Editing a minibinder against a TetR/AcrR family regulator

The target is a TetR/AcrR family transcriptional regulator from Enterocloster aldenensis.

Target sequence: MSDELYSNVLNDIVAILNEDTALSIDKKIHEIMHAFIMGLCGEPEMVKAIMYSGINVIFANNSDNSTPNNPGISMLDNIFAVGIAQNVFKPNIANTSWMIISALLGFTISLIDNQLHLTDNFNQLVDDFVQILLGGILQ

Starting binder sequence: GVIEIAKALVELLRENPGDPTGFFQKLGELTSKVVDKIKEKDDDDDDDDDDDDDVEEILVILLVAVFLGFPFFFISKYREYRRRRHH

Every structure and every effect on binding described here comes from computation, not from experiment.

1. Problem: What does L27->N, in the binder's second helix, do to the starting design? Solution: It causes a large predicted loss. L27 rests against target M75, whereas the variant cannot be placed reliably on the target. A polar amide is probably a poor partner for that greasy methionine. The starting design remains the parent, the best design so far and the basis for further edits.

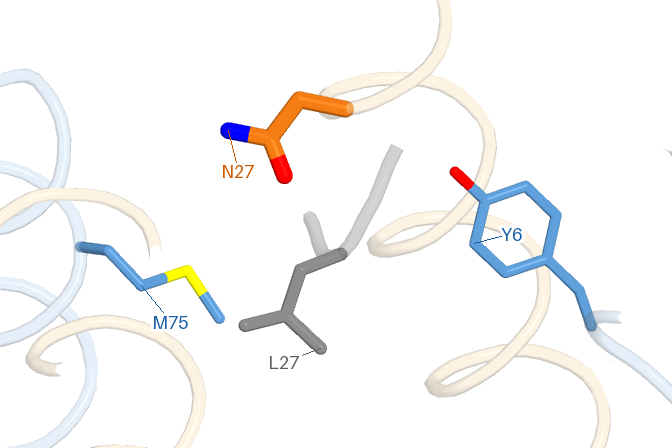
L27->N is overlaid on the parent's pose near target Y6 and M75, with the old side chain gray, the new one orange and target residues blue. In every panel, a dashed line is a polar contact in that particular model; a bond that most other predictions lack is treated as absent in the text.

2. Problem: How does the binder fare with K26->R in helix 2, plus E57->R and F70->D in helix 3? Solution: It comes out far behind in the prediction, with no dependable bound arrangement. In the parent, K26 meets target Y6, E57 grazes target L17, and F70 nestles among target F36, G72, I73 and I101. Burying a charged aspartate in that nonpolar site is a likely cause, though the edits are not separated. The parent stays.

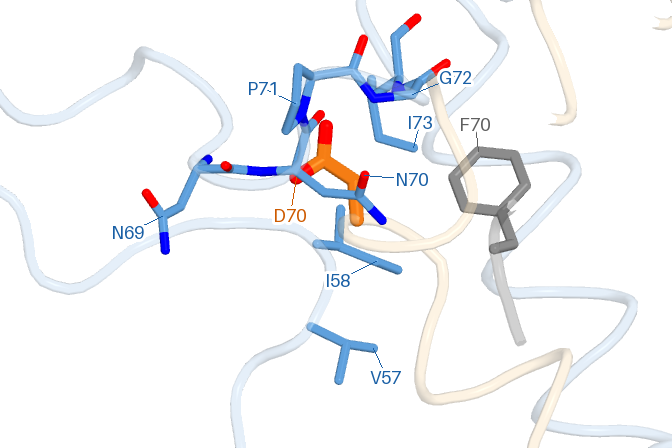
F70->D is overlaid on the parent's pose near target V57, N70, G72 and I73.

3. Problem: What follows from P71->R in the binder's third helix? Solution: The result is a predicted gain. The proline touches target F36; arginine keeps that contact and reaches target G39, while binder R79 picks up target M1. Arginine's long hydrocarbon stem can lie against a ring, and removing proline may also steady the helix. This variant becomes the parent.

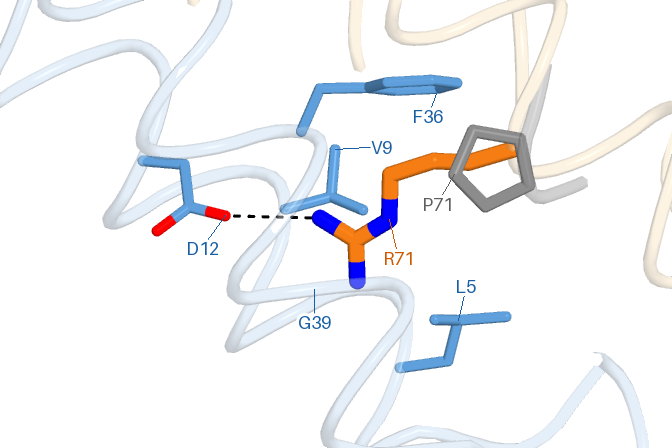
P71->R appears with target L5, V9, D12, F36 and G39.

4. Problem: What happens with an edit in each binder helix, R14->K, F24->N and L63->T? Solution: The variant comes out behind in the prediction and is dropped. K14 retains target Y6, but N24 only brushes target P71 and M75, where the phenylalanine lay against target P71 and G72. T63 trades target I29 and I79 for I32. Binder I38 gains target V82, and binder R71 leaves target F36 while forming a salt bridge with target E43. Smaller, more polar side chains at 24 and 63 plausibly thin the hydrophobic packing, but neither is tested alone.

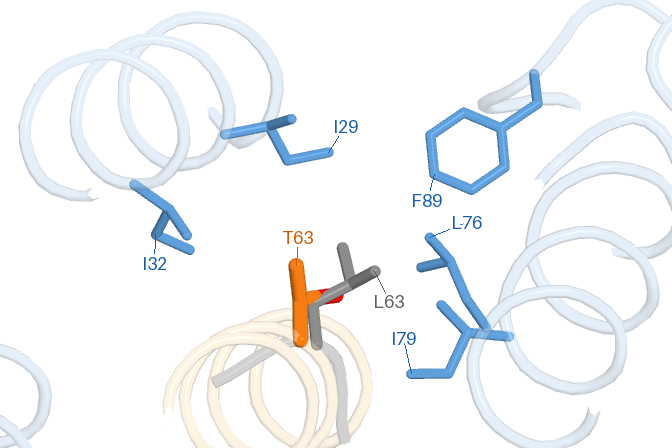
L63->T is shown among target I29, I32, L76, I79 and F89.

5. Problem: Where do T31->V in helix 2, with V60->Y and I75->R in helix 3, leave the binder? Solution: They put it ahead in the prediction. Position 31 shifts from target M75 to I79. Y60 keeps target K28 and exchanges I25 for I16 and I32. R75 keeps target M46, adds L5 and forms a salt bridge with target E43, as does binder R71. Binder A6 gains target L17, while binder V64 and L68 lose target I13. Charge pairing and broader nonpolar coverage may both contribute, in unknown shares. All three edits carry forward.

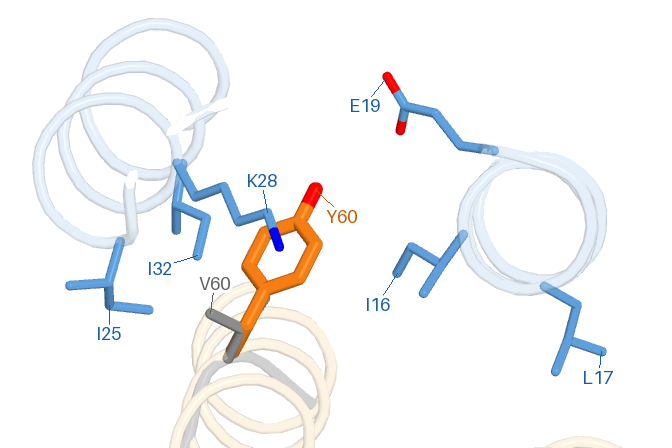
V60->Y is drawn with target I16, I25, K28 and I32.

6. Problem: How do L9->W in helix 1, and L62->W and L63->I in helix 3, affect the binder? Solution: The predicted loss is large, and no trustworthy complex emerges. The parent's L9 lies against target I13, L62 against target I79, and L63 against target I29 and I79. All the replacements are hydrophobic, so shape is the likelier issue: bulky tryptophans or isoleucine's different branching may not fit against the target helices. The parent is retained.

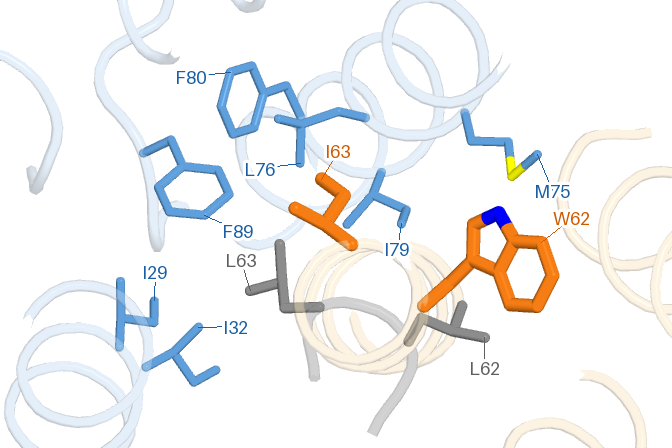
L62->W and L63->I are superimposed on the parent's pose near target I29, I32, M75 and I79.

7. Problem: What is the effect of E56->D in binder helix 3? Solution: The prediction is essentially unchanged. Either acid touches target I25, suggesting that the extra length of glutamate matters little. Elsewhere, binder L68 regains target I13 and binder R79 loses target M1. The edit is not kept.

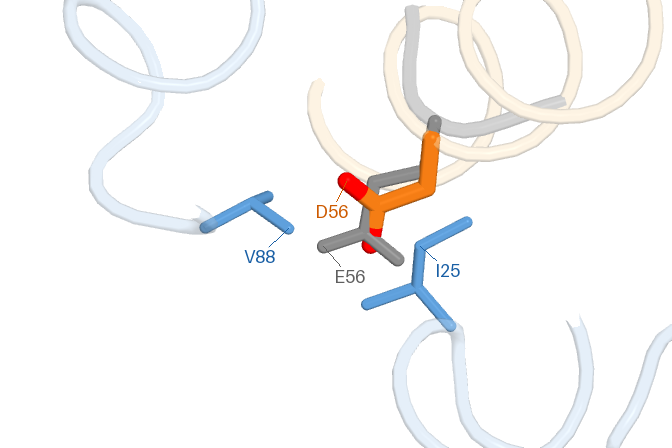
E56->D appears beside target I25 and V88.

8. Problem: What comes of Y78->I and Y81->T, toward the end of binder helix 3? Solution: The variant falls far behind in the prediction, without a credible docking position. In the parent, Y78 spans target E45, M46 and A49, while Y81 covers target A49, S53 and I55 and hydrogen-bonds to that serine. Short, branched side chains probably cannot cover the same surface, although either edit could dominate. Both tyrosines stay.

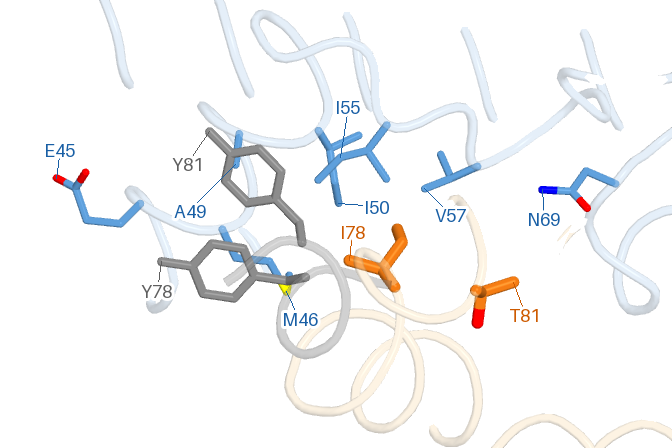
Y78->I and Y81->T are overlaid on the parent's pose near target E45, M46, A49 and I55.

9. Problem: How does Y81->F, in the same binder helix, compare with the parent? Solution: The two come out about level in the prediction. Phenylalanine gives up the hydrogen bond to target S53 but still lies against target A49, S53 and I55. The ring therefore seems more important than its hydroxyl. The parent keeps Y81.

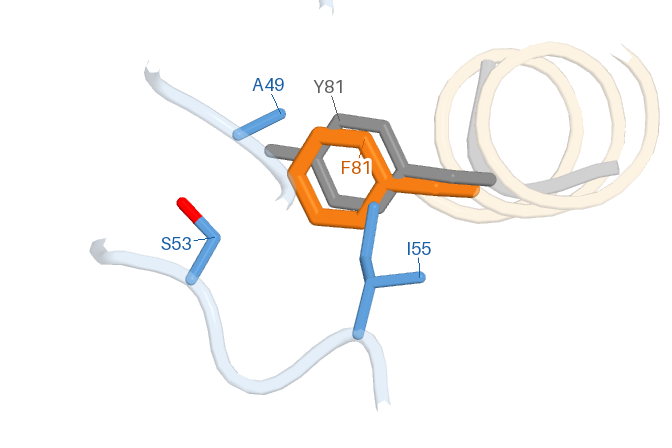
Y81->F is shown with target A49, S53 and I55.

10. Problem: What does P17->N do in the loop after binder helix 1? Solution: It brings no clear predicted change. Proline only skims target Y6, and asparagine makes fuller contact with it. Closer contact from a loop evidently need not improve the interface as a whole, and P17 stays.

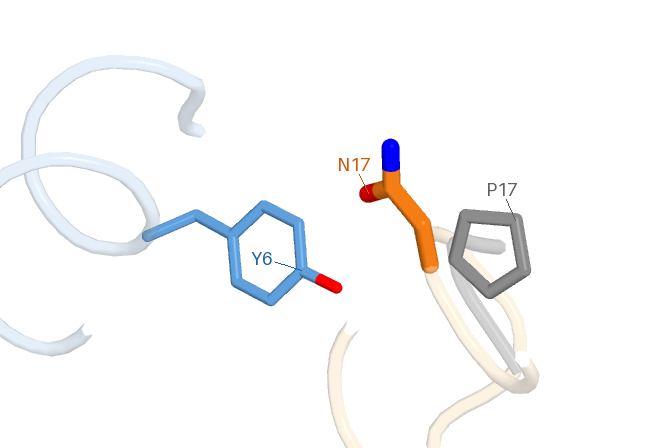
P17->N is drawn next to target Y6.

11. Problem: What results from L27->F in binder helix 2, with F73->L and F74->L in helix 3? Solution: Together they give a predicted loss. Position 27 still meets target M75, but L73 loses target V57 and scarcely reaches N70. L74 holds target L40, I50 and V57 while giving up F36, M46 and L105. Among other shifts, binder F67 and F70 lose target L76, and binder Y78 gains target I50. Leucine may underfill the space these rings occupy, though F27 could also contribute. The parent stands.

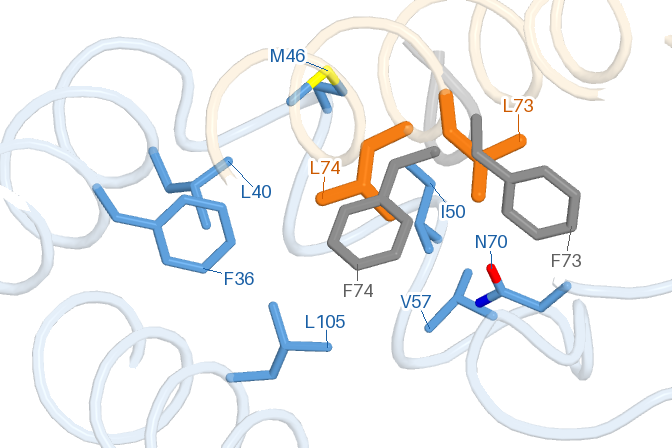
F73->L and F74->L appear with target F36, L40, M46, I50, V57, N70 and L105.

12. Problem: How does the binder respond to F24->H in helix 2 and L59->I in helix 3? Solution: It roughly ties with the parent in the prediction. H24 retains target P71 and M75 but loses G72. I59 keeps target V82 and exchanges I79, G83 and V88 for F89. Preserving a flat ring at 24 and an aliphatic side chain at 59 may be enough. Neither edit is adopted.

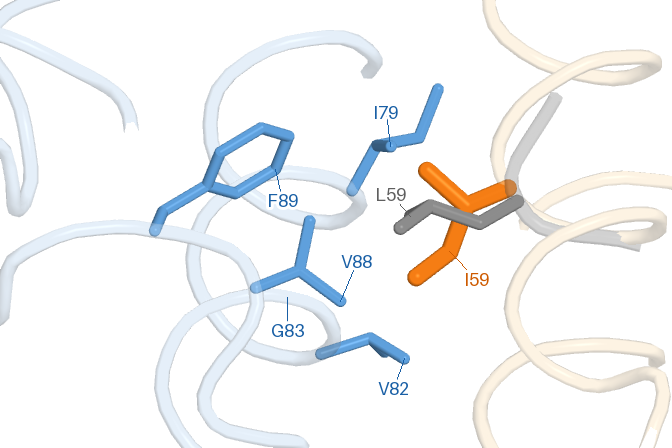
L59->I is shown among target I79, V82, G83, V88 and F89.

13. Problem: What about L13->Y in binder helix 1, with Y60->S and L62->Y in helix 3? Solution: A large predicted loss follows, and the binder's placement becomes uncertain. The parent's L13 sits against target Y6, V9 and L10, Y60 against target I16, K28 and I32, and L62 against target I79. Serine may leave a gap, while the new tyrosines may crowd nonpolar sites; these possibilities cannot be told apart. The variant is set aside.

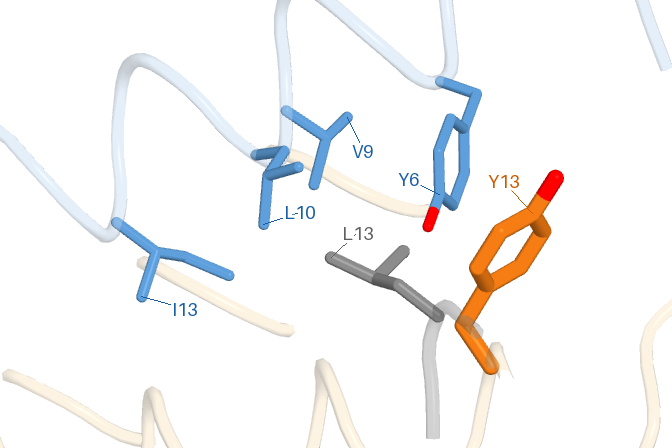
L13->Y is superimposed on the parent's pose beside target Y6, V9, L10 and I13.

14. Problem: Where does the binder land with L13->F in helix 1, plus L63->N and F67->Y in helix 3? Solution: It lands far behind in the prediction, with no reliable complex. Besides L13's site on target Y6, V9 and L10, these edits involve L63's contact with target I29 and I79, and F67's pocket of target I32, M33, F36, L76, I101 and L104. An amide or hydroxyl buried there would probably lack hydrogen-bond partners, although no single edit can be blamed. The parent is unchanged.

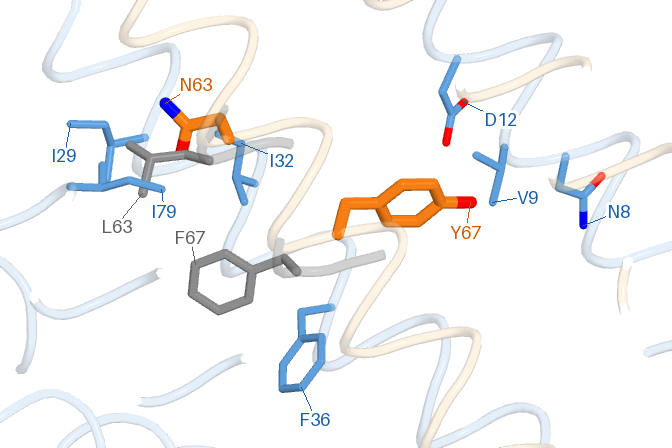
L63->N and F67->Y are overlaid on the parent's pose near target I29, I32, F36 and I79.

15. Problem: What does L59->V do in binder helix 3? Solution: The prediction stays about even. Like isoleucine, valine touches target V82 and F89 in place of leucine's spread over target I79, V82, G83 and V88. Binder E56 picks up target V88, and binder K77 loses target V57. Position 59 appears to accept several aliphatic shapes. The parent keeps leucine.

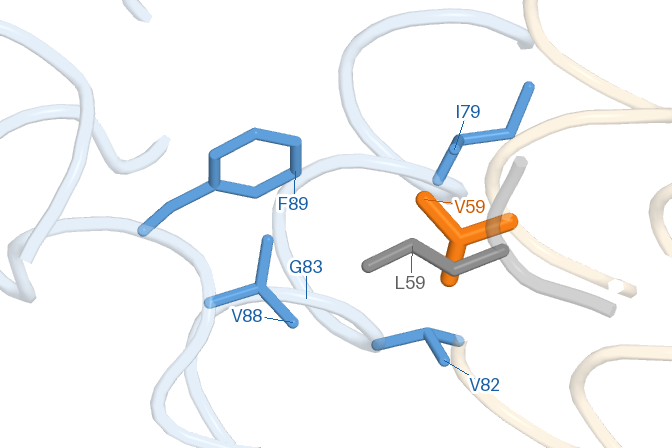
L59->V is drawn with target I79, V82, G83, V88 and F89.

16. Problem: How do V35->A in helix 2 and L68->A in helix 3 change the binder's standing? Solution: They yield a predicted gain, and both are kept. A35 retains only a light touch on valine's partner, target V82, while position 68 moves from target V9 to I13. Binder F23 gains target Y6 and V9 as binder L13 stops packing against them; binder N16 gains target Y6, and binder A6 loses target L17. Smaller side chains may let the helices settle differently, but the contacts do not clearly explain the gain.

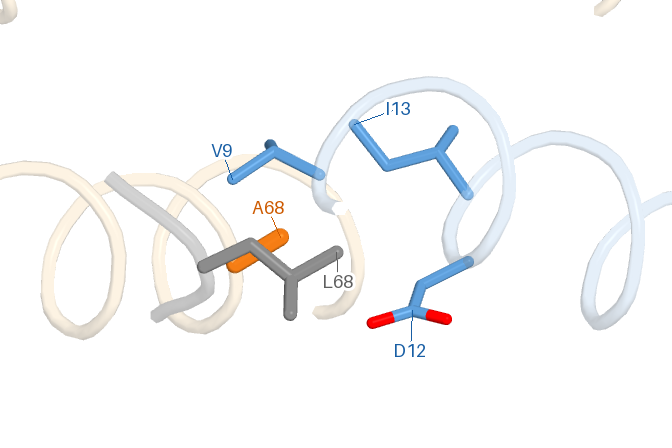
L68->A appears with target V9, D12 and I13.

This variant is the best overall and comes out far ahead of the starting design in the prediction. It carries T31->V, V35->A, V60->Y, L68->A, P71->R and I75->R.

Final binder sequence: GVIEIAKALVELLRENPGDPTGFFQKLGELVSKVADKIKEKDDDDDDDDDDDDDVEEILYILLVAVFAGFRFFFRSKYREYRRRRHH

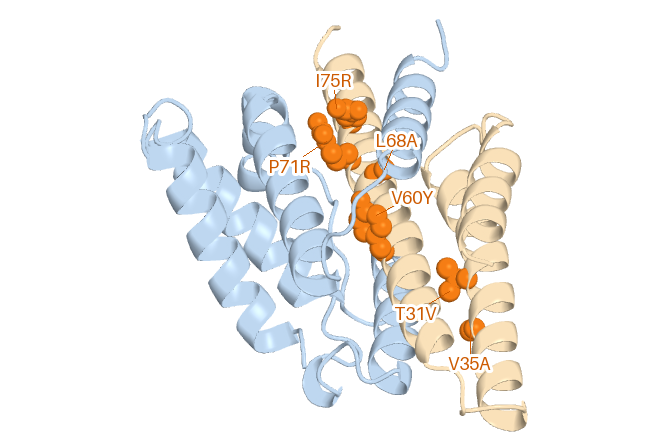
The whole final complex is shown with the target pale blue, the binder pale orange and side chains that differ from the start as orange spheres.

What does this target want from a binder? The predictions favor a long hydrophobic face on binder helix 3. Phenylalanines at 67, 70 and 74 surround target F36, leucines at 62 and 63 meet target I79, and aromatic rings at 78 and 81 cover the patch around target A49. From helix 2, a nonpolar residue at 27 covers target M75. Beside this core, the predictions favor arginine at 71 and, as part of combined edits, arginine at 75, both paired with target E43. Binder V31, Y60, A35 and A68 are likewise supported only in combination.

Conservative edits at binder positions 56 and 59, histidine at 24, asparagine at 17 and removal of the hydroxyl at 81 make little predicted difference. The predictions argue directly against asparagine at 27. With less certainty, because those edits come in groups, they also argue against polar or charged groups at 63, 67 and 70, bulky rings at 9, 13 and 62, and smaller replacements for the rings at 60, 73, 74, 78 and 81.